The target is a bacterial chorismate mutase.

Target sequence: MTEENPLLALRDKISALDEKLLALLAERRGLAVEVGKAKLASHRPVRDIDRERDLLERLMTIGKRHNLDAHYITRLFQLIIEDSVLTSKPCCSSI

Starting binder, a nanobody numbered sequentially along its chain: QVQLQESGGGLVQPGGSLRLSCAASGSTSNVVLYGWYRQDPGKGRELVALIWLTGYTGYAGSVKGRFTISRDNAKNTVYLEMSSLKPEDTAVYYCNAREIDDSGRKSSFWGQGTQVTVSS

Folding the sequences together gives this model.
């Protein structure tokens, strides 16, 4: 019995998606670093609460269209934003 | 639909403290965030602090380290703890709730406002 196992095939698909997710997160982190540099160069505020509100509201709206609840999306992007702050040096917010 | 009632405003000396309350009533199941805004005469409303349904918070740079937003889920009440108050904090303070329904439609609800006056 060495034929295709449906569970193993689904696990392979999930693993491929996880690899794509990591690549996208890495790309996003690189852009967050560039946003931080631009804010410093232009003397803009380190944190923009209005932009953060608009970003998370937009992400929740998008998530609802994909059957992802607002609580899940907010928790996910809180982690992503926290990472962006840590990697963009002490003086920058990378929202 | 959510309804909001602010309280706790008043007159305070510079360096003083106040606690604002925003009691939420009605249906709150679609509320994704609460915020405190403030408005000077002749100006638009300025966002001061946010609290998301997850408890994640955000603050305007002018109040960070002095103001704290919090929520008591059991009381359905949002607070703004204000300390080290300055004359420039004088404003009408408004509570805001933002909803996103199951279809992704956004709605925004406001309280009546509460006056904070910091006398120099």
């Amino acid at each position: 019995m060495t034929e295709e196992n449906p569970l193993l095939a689904l696990r392979d698909k999930i693993s491929a998606l996880d690899e794509k997710l990591l690549a996208l997160l890495a790309e996003r982190r690189g852009l967050a670093v560039e946003v931080g540099k631009a804010k410093l160069a232009s003397h803009r505020p380190v944190r923009d609460i209005d932009r953060e509100r608009d970003l998370l509201e937009r992400l929740m709206t998008i998530g609802k269209r994909h059957n992802l609840d607002a609580h899940y999306i907010t928790r996910l992007f809180q982690l992503i934003i926290e990472d962006s702050v840590l990697t963009s040096k002490p003086c920058c917010s990378s929202i | 639909q959510v309804q909001l009632q602010e309280s706790g405003g008043g007159l305070v000396q510079p360096g003083g403290s106040l606690r604002l309350s925003c009691a939420a009533s009605g249906s709150t199941s679609n509320v994704v965030l609460y915020g405190w805004y403030r408005q000077d005469p002749g100006k638009g409303r300025e966002l001061v602090a946010l609290i998301w349904l997850t408890g994640y918070t955000g603050y305007a740079g002018s109040v960070k380290g002095r103001f704290t937003i919090s929520r008591d889920n059991a009381k359905n009440t949002v607070y703004l703890e204000m300390s080290s108050l300055k004359p420039e904090d004088t404003a009408v303070y408004y509570c805001n709730a933002r909803e996103i329904d199951d279809s992704g439609r956004k709605s925004s609800f406001w309280g009546q406002g509460t006056q904070v006056t910091v006398s120099s």

All structures and binding effects described here are computed, not measured.

## Trial 1: R98W

R98W, placed in the starting design, is predicted to shift binding very unfavorably. In the parent, Arg98 of CDR3 forms a salt bridge with the target's Glu57 and lies against its Arg53, despite their like charges. The variant has no reliable modelled pose, so its contacts cannot be read. Lost charge pairing and the bulk of the indole are both plausible causes.

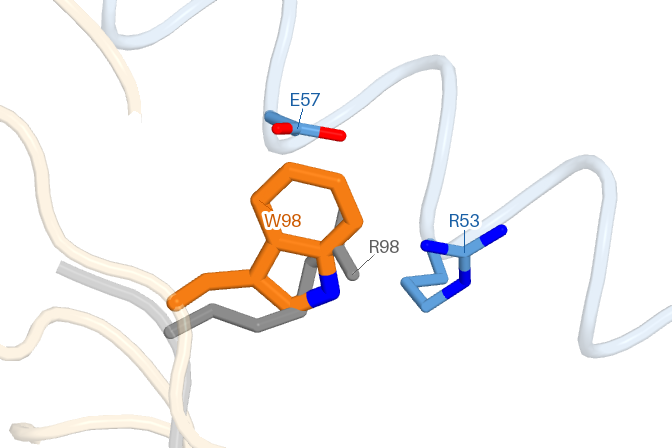
R98W beside target Arg53 and Glu57, with the old side chain in gray, the new one in orange and target residues in blue. These views use one predicted model apiece and draw its polar contacts as dashes; the text follows the consensus of the predictions, so the two can differ.

## Trial 2: Y59M

With Y59M introduced, predicted affinity holds steady. Tyrosine and methionine at this CDR2 position both only graze the target's Ile49, so the aromatic ring probably contributes little.

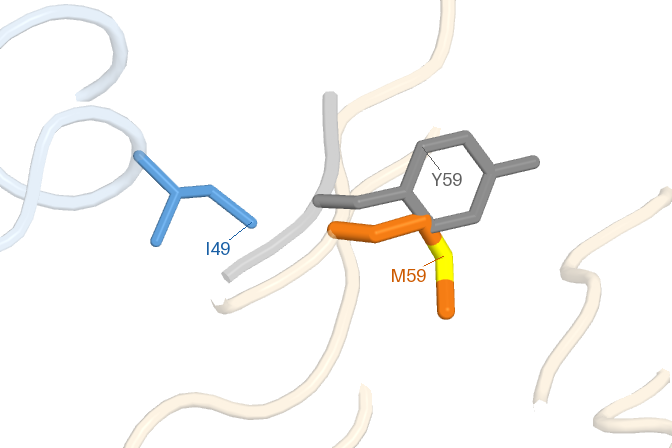
Y59M beside target Ile49.

## Trial 3: L50P, Y59F, D101K

Together, L50P, Y59F and D101K make an affinity-neutral change in the model. In CDR2, Pro50 gives up the packing of leucine against the target's Ile49 and Arg53, while Phe59 stays peripheral. In CDR3, position 101 only brushes the target's Lys64, whichever charge it carries. New contacts elsewhere, including a backbone hydrogen bond from binder Thr57 to target Arg47, may offset the lost packing.

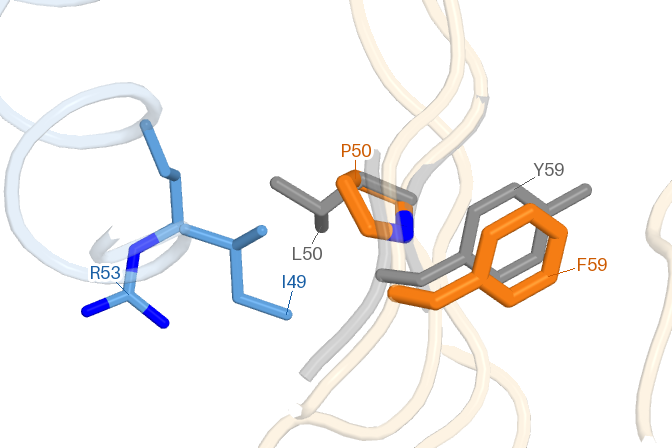
L50P and Y59F with target Ile49 and Arg53.

## Trial 4: D102S

As a result of D102S, predicted affinity is neither gained nor lost. Aspartate and serine at this CDR3 position both make only glancing contact with the target's Lys64, which suggests that the negative charge is dispensable here.

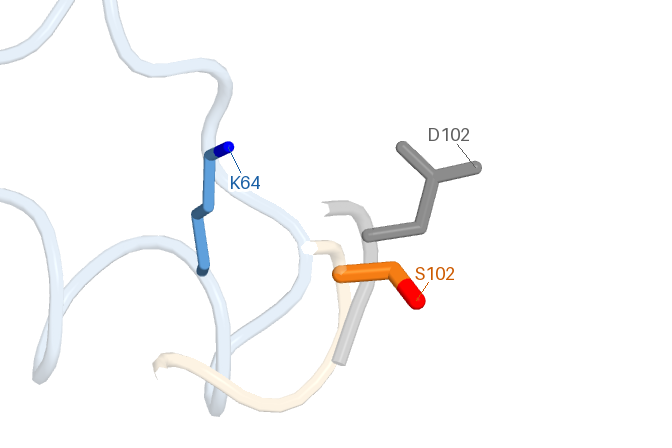
D102S beside target Lys64.

## Trial 5: S107G

The S107G variant is expected to bind about as tightly as the parent. Neither residue makes lasting contact with the target from this part of CDR3. A few contacts elsewhere come and go, with no evident net effect.

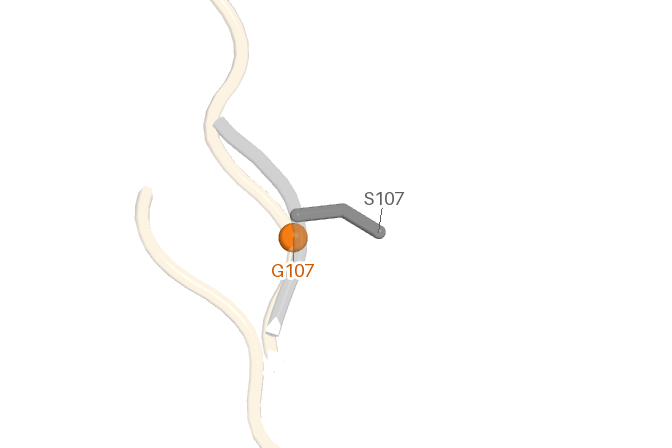
S107G, with no target residue near enough to be drawn.

## Trial 6: L33F, L53M, R98K

Placing L33F, L53M and R98K in the parent leaves predicted binding where it was. In CDR1, Phe33 rests on the target's Arg53, whereas leucine rested on Glu57. In CDR2, Met53 largely loses the contact that leucine made with target His71. Lys98 retains the salt bridge to target Glu57, so that charge pair survives the rearrangement around it.

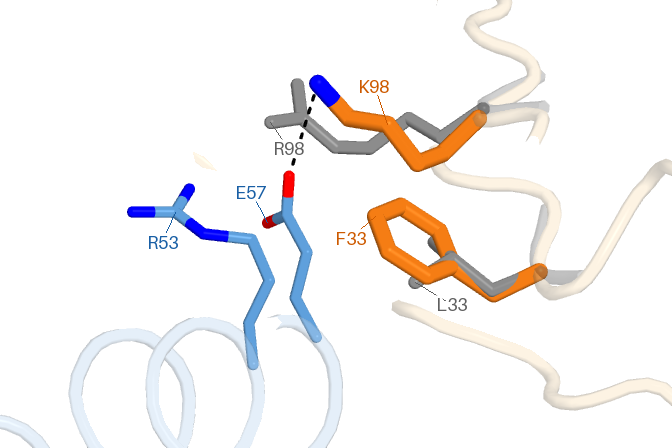
R98K and L33F with target Arg53 and Glu57.

## Trial 7: R98K

With R98K introduced alone, computed affinity stays level. Lysine draws away from the target's Arg53 but keeps both the packing and the salt bridge with Glu57. Set beside the tryptophan variant, this suggests that position 98 suits a flexible, positively charged side chain and does not need arginine specifically.

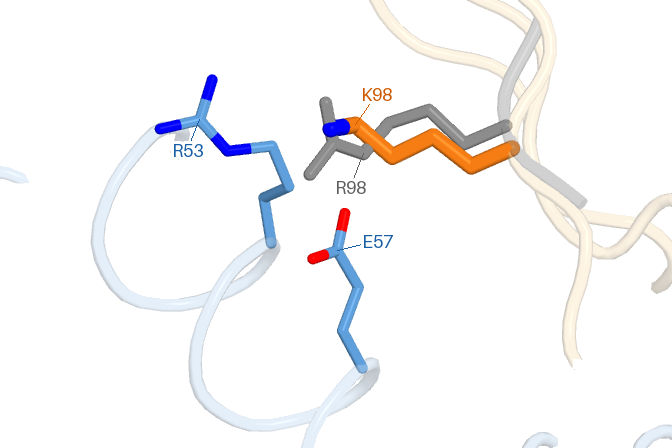
R98K beside target Arg53 and Glu57.

## Trial 8: Y56W

Y56W is predicted to be an affinity-enhancing change. In CDR2, Tyr56 hydrogen-bonds to the target's Arg47 and Glu52 and lies against Gln78. Tryptophan gives up those bonds but spreads across target Leu56, Gln78, Ile81 and Glu82, and forms a hydrogen bond to Glu82. The indole probably suits this patch because it covers more nonpolar surface while still offering a hydrogen-bond donor.

Nearby, binder Leu53 gains contact with target Ala70 and Thr74, although binder Leu50 loses its packing and Thr54 its hydrogen bond to target Gln78. This variant becomes the parent.

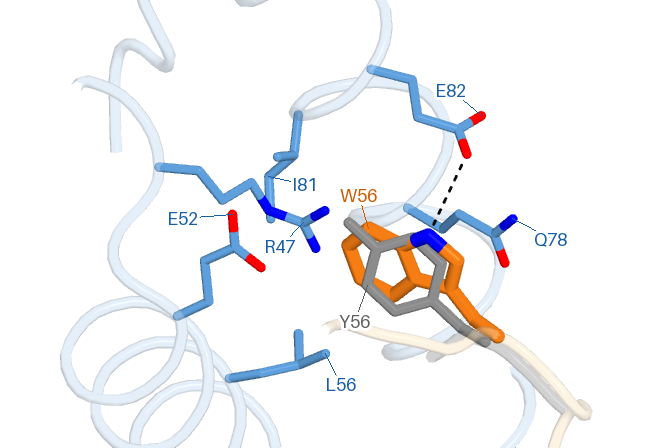
Y56W among target Arg47, Glu52, Leu56, Gln78, Ile81 and Glu82.

## Trial 9: R98K, I100M, K106L

As a result of R98K, I100M and K106L, all in CDR3, predicted affinity is gained. Lys98 preserves the salt bridge to the target's Glu57. Met100 settles on target Met60 alone, where isoleucine also reached Glu57 and Lys64. Leu106 packs against target Glu57, which lysine only skimmed. A salt bridge between binder Asp102 and target Lys64 disappears.

R98K was neutral on an earlier parent, so better nonpolar fit at position 100 or 106 is the likelier source of the gain, but the trial does not separate them. All three mutations are carried forward in the new parent.

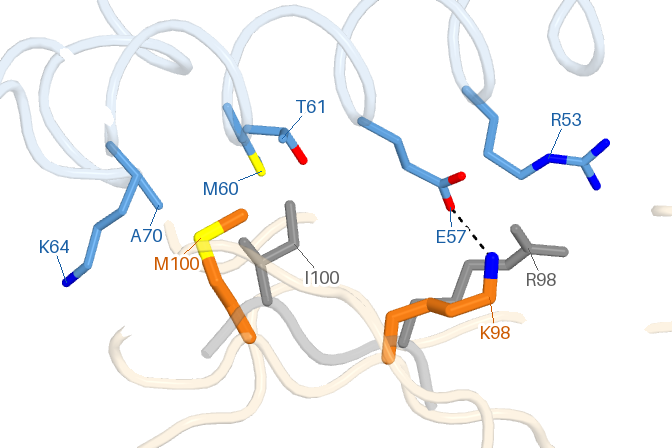
I100M and R98K near target Arg53, Glu57, Met60 and Lys64.

## Trial 10: L33K, L50E, T57W

The variant carrying L33K, L50E and T57W is expected to bind far less tightly than the parent. Binder Leu33 and Leu50 both lie against the target's Arg53, while Thr57 in CDR2 only grazes target Arg47. The model finds no dependable pose for the variant. Putting charges in place of two packed leucines may be costly, but the added bulk at position 57 could also be responsible.

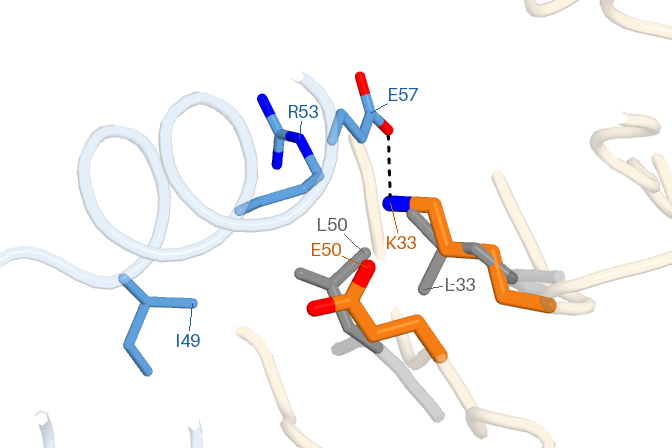
L33K and L50E with target Ile49, Arg53 and Glu57.

## Trial 11: K98R

K98R, placed in the parent, leaves modelled binding essentially unchanged. The salt bridge with the target's Glu57 persists, and relief from the nearby like charge of Arg53 brings no evident benefit. The two basic residues again appear interchangeable, and the parent keeps Lys98.

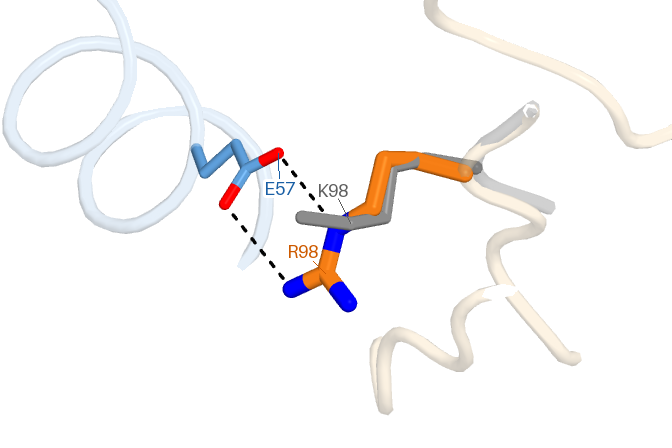
K98R beside target Glu57.

## Trial 12: M100T

With M100T introduced, predicted affinity falls. Met100 packs against the target's Met60, whereas threonine makes no sustained contact with the target. Isoleucine also reached Met60, so this site appears to call for a nonpolar side chain larger than threonine.

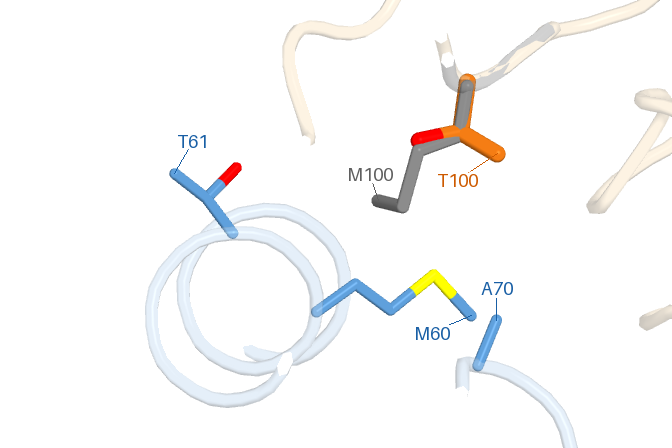
M100T near target Met60, Thr61 and Ala70.

## Trial 13: T54N, D101S, D102N

In the model, T54N, D101S and D102N together make a strongly affinity-reducing change. Thr54 in CDR2 sits against the target's His71, Thr74 and Arg75. Asparagine keeps only Arg75 and adds a hydrogen bond to Gln78, while the neighboring binder Leu53 loses target Thr74. Positions 101 and 102 remain marginal to target Lys64. Both tolerated substitution earlier, which points toward position 54, though T54N is not tested alone.

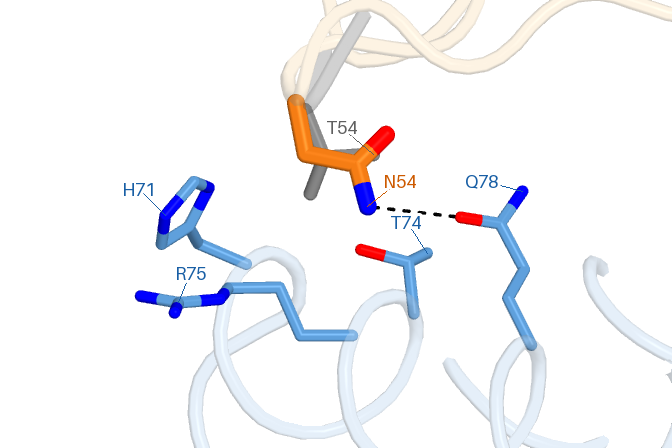
T54N among target His71, Thr74, Arg75 and Gln78.

## Trial 14: W56Y, D102S, L106K

As a result of W56Y, D102S and L106K, much predicted affinity is lost. Tyr56 keeps contact with the target's Gln78 but gives up Leu56, Ile81 and the hydrogen bond to Glu82. Lys106 loses the packing of leucine against target Glu57, and Ser102 stays peripheral. The backbone hydrogen bond from binder Gly104 to target Thr61 also goes. The result agrees with the earlier advantage of Trp56, but the share due to position 106 is unresolved.

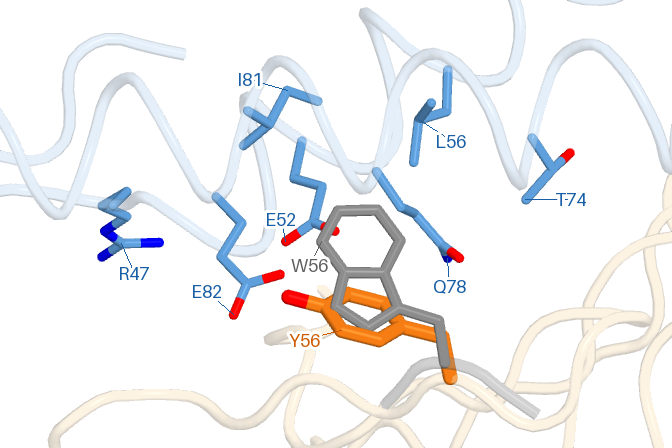
W56Y among target Arg47, Glu52, Leu56, Gln78, Ile81 and Glu82.

## Trial 15: G104A

The G104A variant is predicted to bind about as tightly as the parent. In CDR3, the backbone hydrogen bond from glycine to the target's Thr61 gives way to packing of alanine against Thr61 and Lys64. The two interactions seem to be of similar value, and Gly104 stays in the parent.

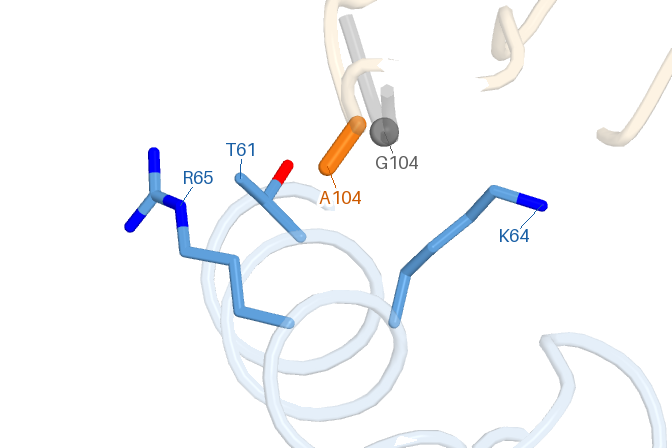
G104A near target Thr61, Lys64 and Arg65.

## Trial 16: T54Q, G58I, G104S

Placing T54Q, G58I and G104S in the parent shifts predicted binding very unfavorably. Gln54 holds the target's His71 and Arg75 but loses Thr74, as does binder Leu53. Ile58 in CDR2 adds packing against target Ile49, and Ser104 trades the hydrogen bond to target Thr61 for contact with Lys64.

Both variants with an amide at position 54 lose the Thr74 contacts, which suggests that compact threonine fits best. However, replacing either glycine could also strain the backbone.

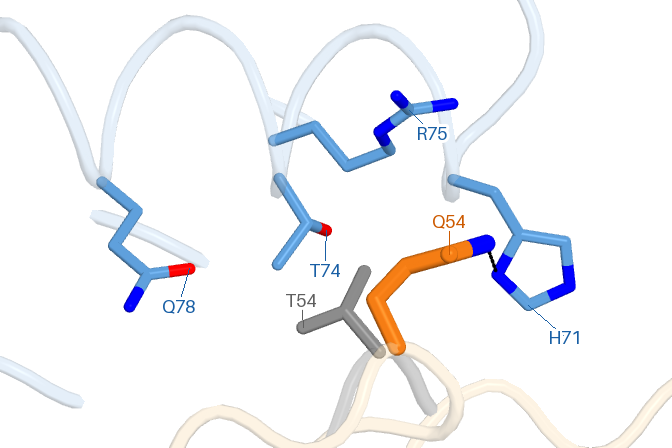
T54Q among target His71, Thr74, Arg75 and Gln78.

## What the target favors

The best design is the variant from trial 9, which carries Y56W, R98K, I100M and K106L. It is predicted to bind far better than the starting design, with moderate confidence in the modelled interface.

Final sequence: QVQLQESGGGLVQPGGSLRLSCAASGSTSNVVLYGWYRQDPGKGRELVALIWLTGWTGYAGSVKGRFTISRDNAKNTVYLEMSSLKPEDTAVYYCNAKEMDDSGRLSSFWGQGTQVTVSS

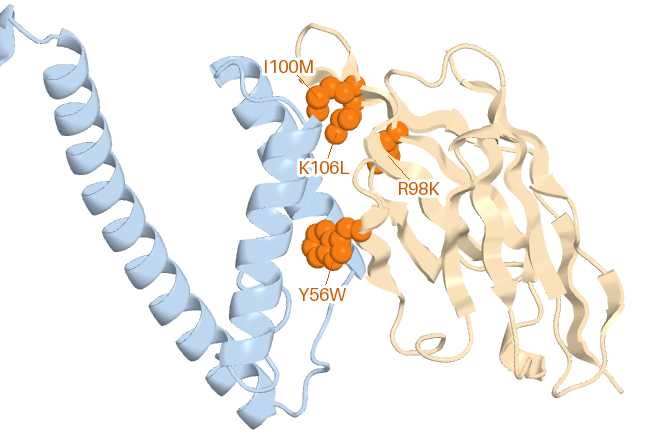
The final complex, with the target in pale blue, the binder in pale orange and the side chains that differ from the start as orange spheres.

On this largely helical surface, the predictions favor nonpolar packing supported by a few polar bonds. The clearest preferences are tryptophan at binder position 56, covering target Leu56, Gln78 and Ile81 and bonding to Glu82; lysine or arginine at 98, paired with target Glu57; and a sizeable nonpolar residue such as methionine at 100, against target Met60. Threonine at 54 and leucine at 106 also appear favored, although that evidence comes only from combined mutations.

Binder Trp52 spans the center of the site from target Arg53 to Thr74, and the framework residues Tyr37 and Leu47 also engage Arg53, but no trial varies these three. Binder positions 59, 101, 102 and 107 tolerate change with little predicted effect, and 104 accepts glycine or alanine.

The predictions argue against tryptophan at 98, threonine at 100 and a return to tyrosine at 56. More tentatively, they disfavor amide side chains at 54 and charges in place of the leucines at 33 and 50, which pack against the target's Arg53.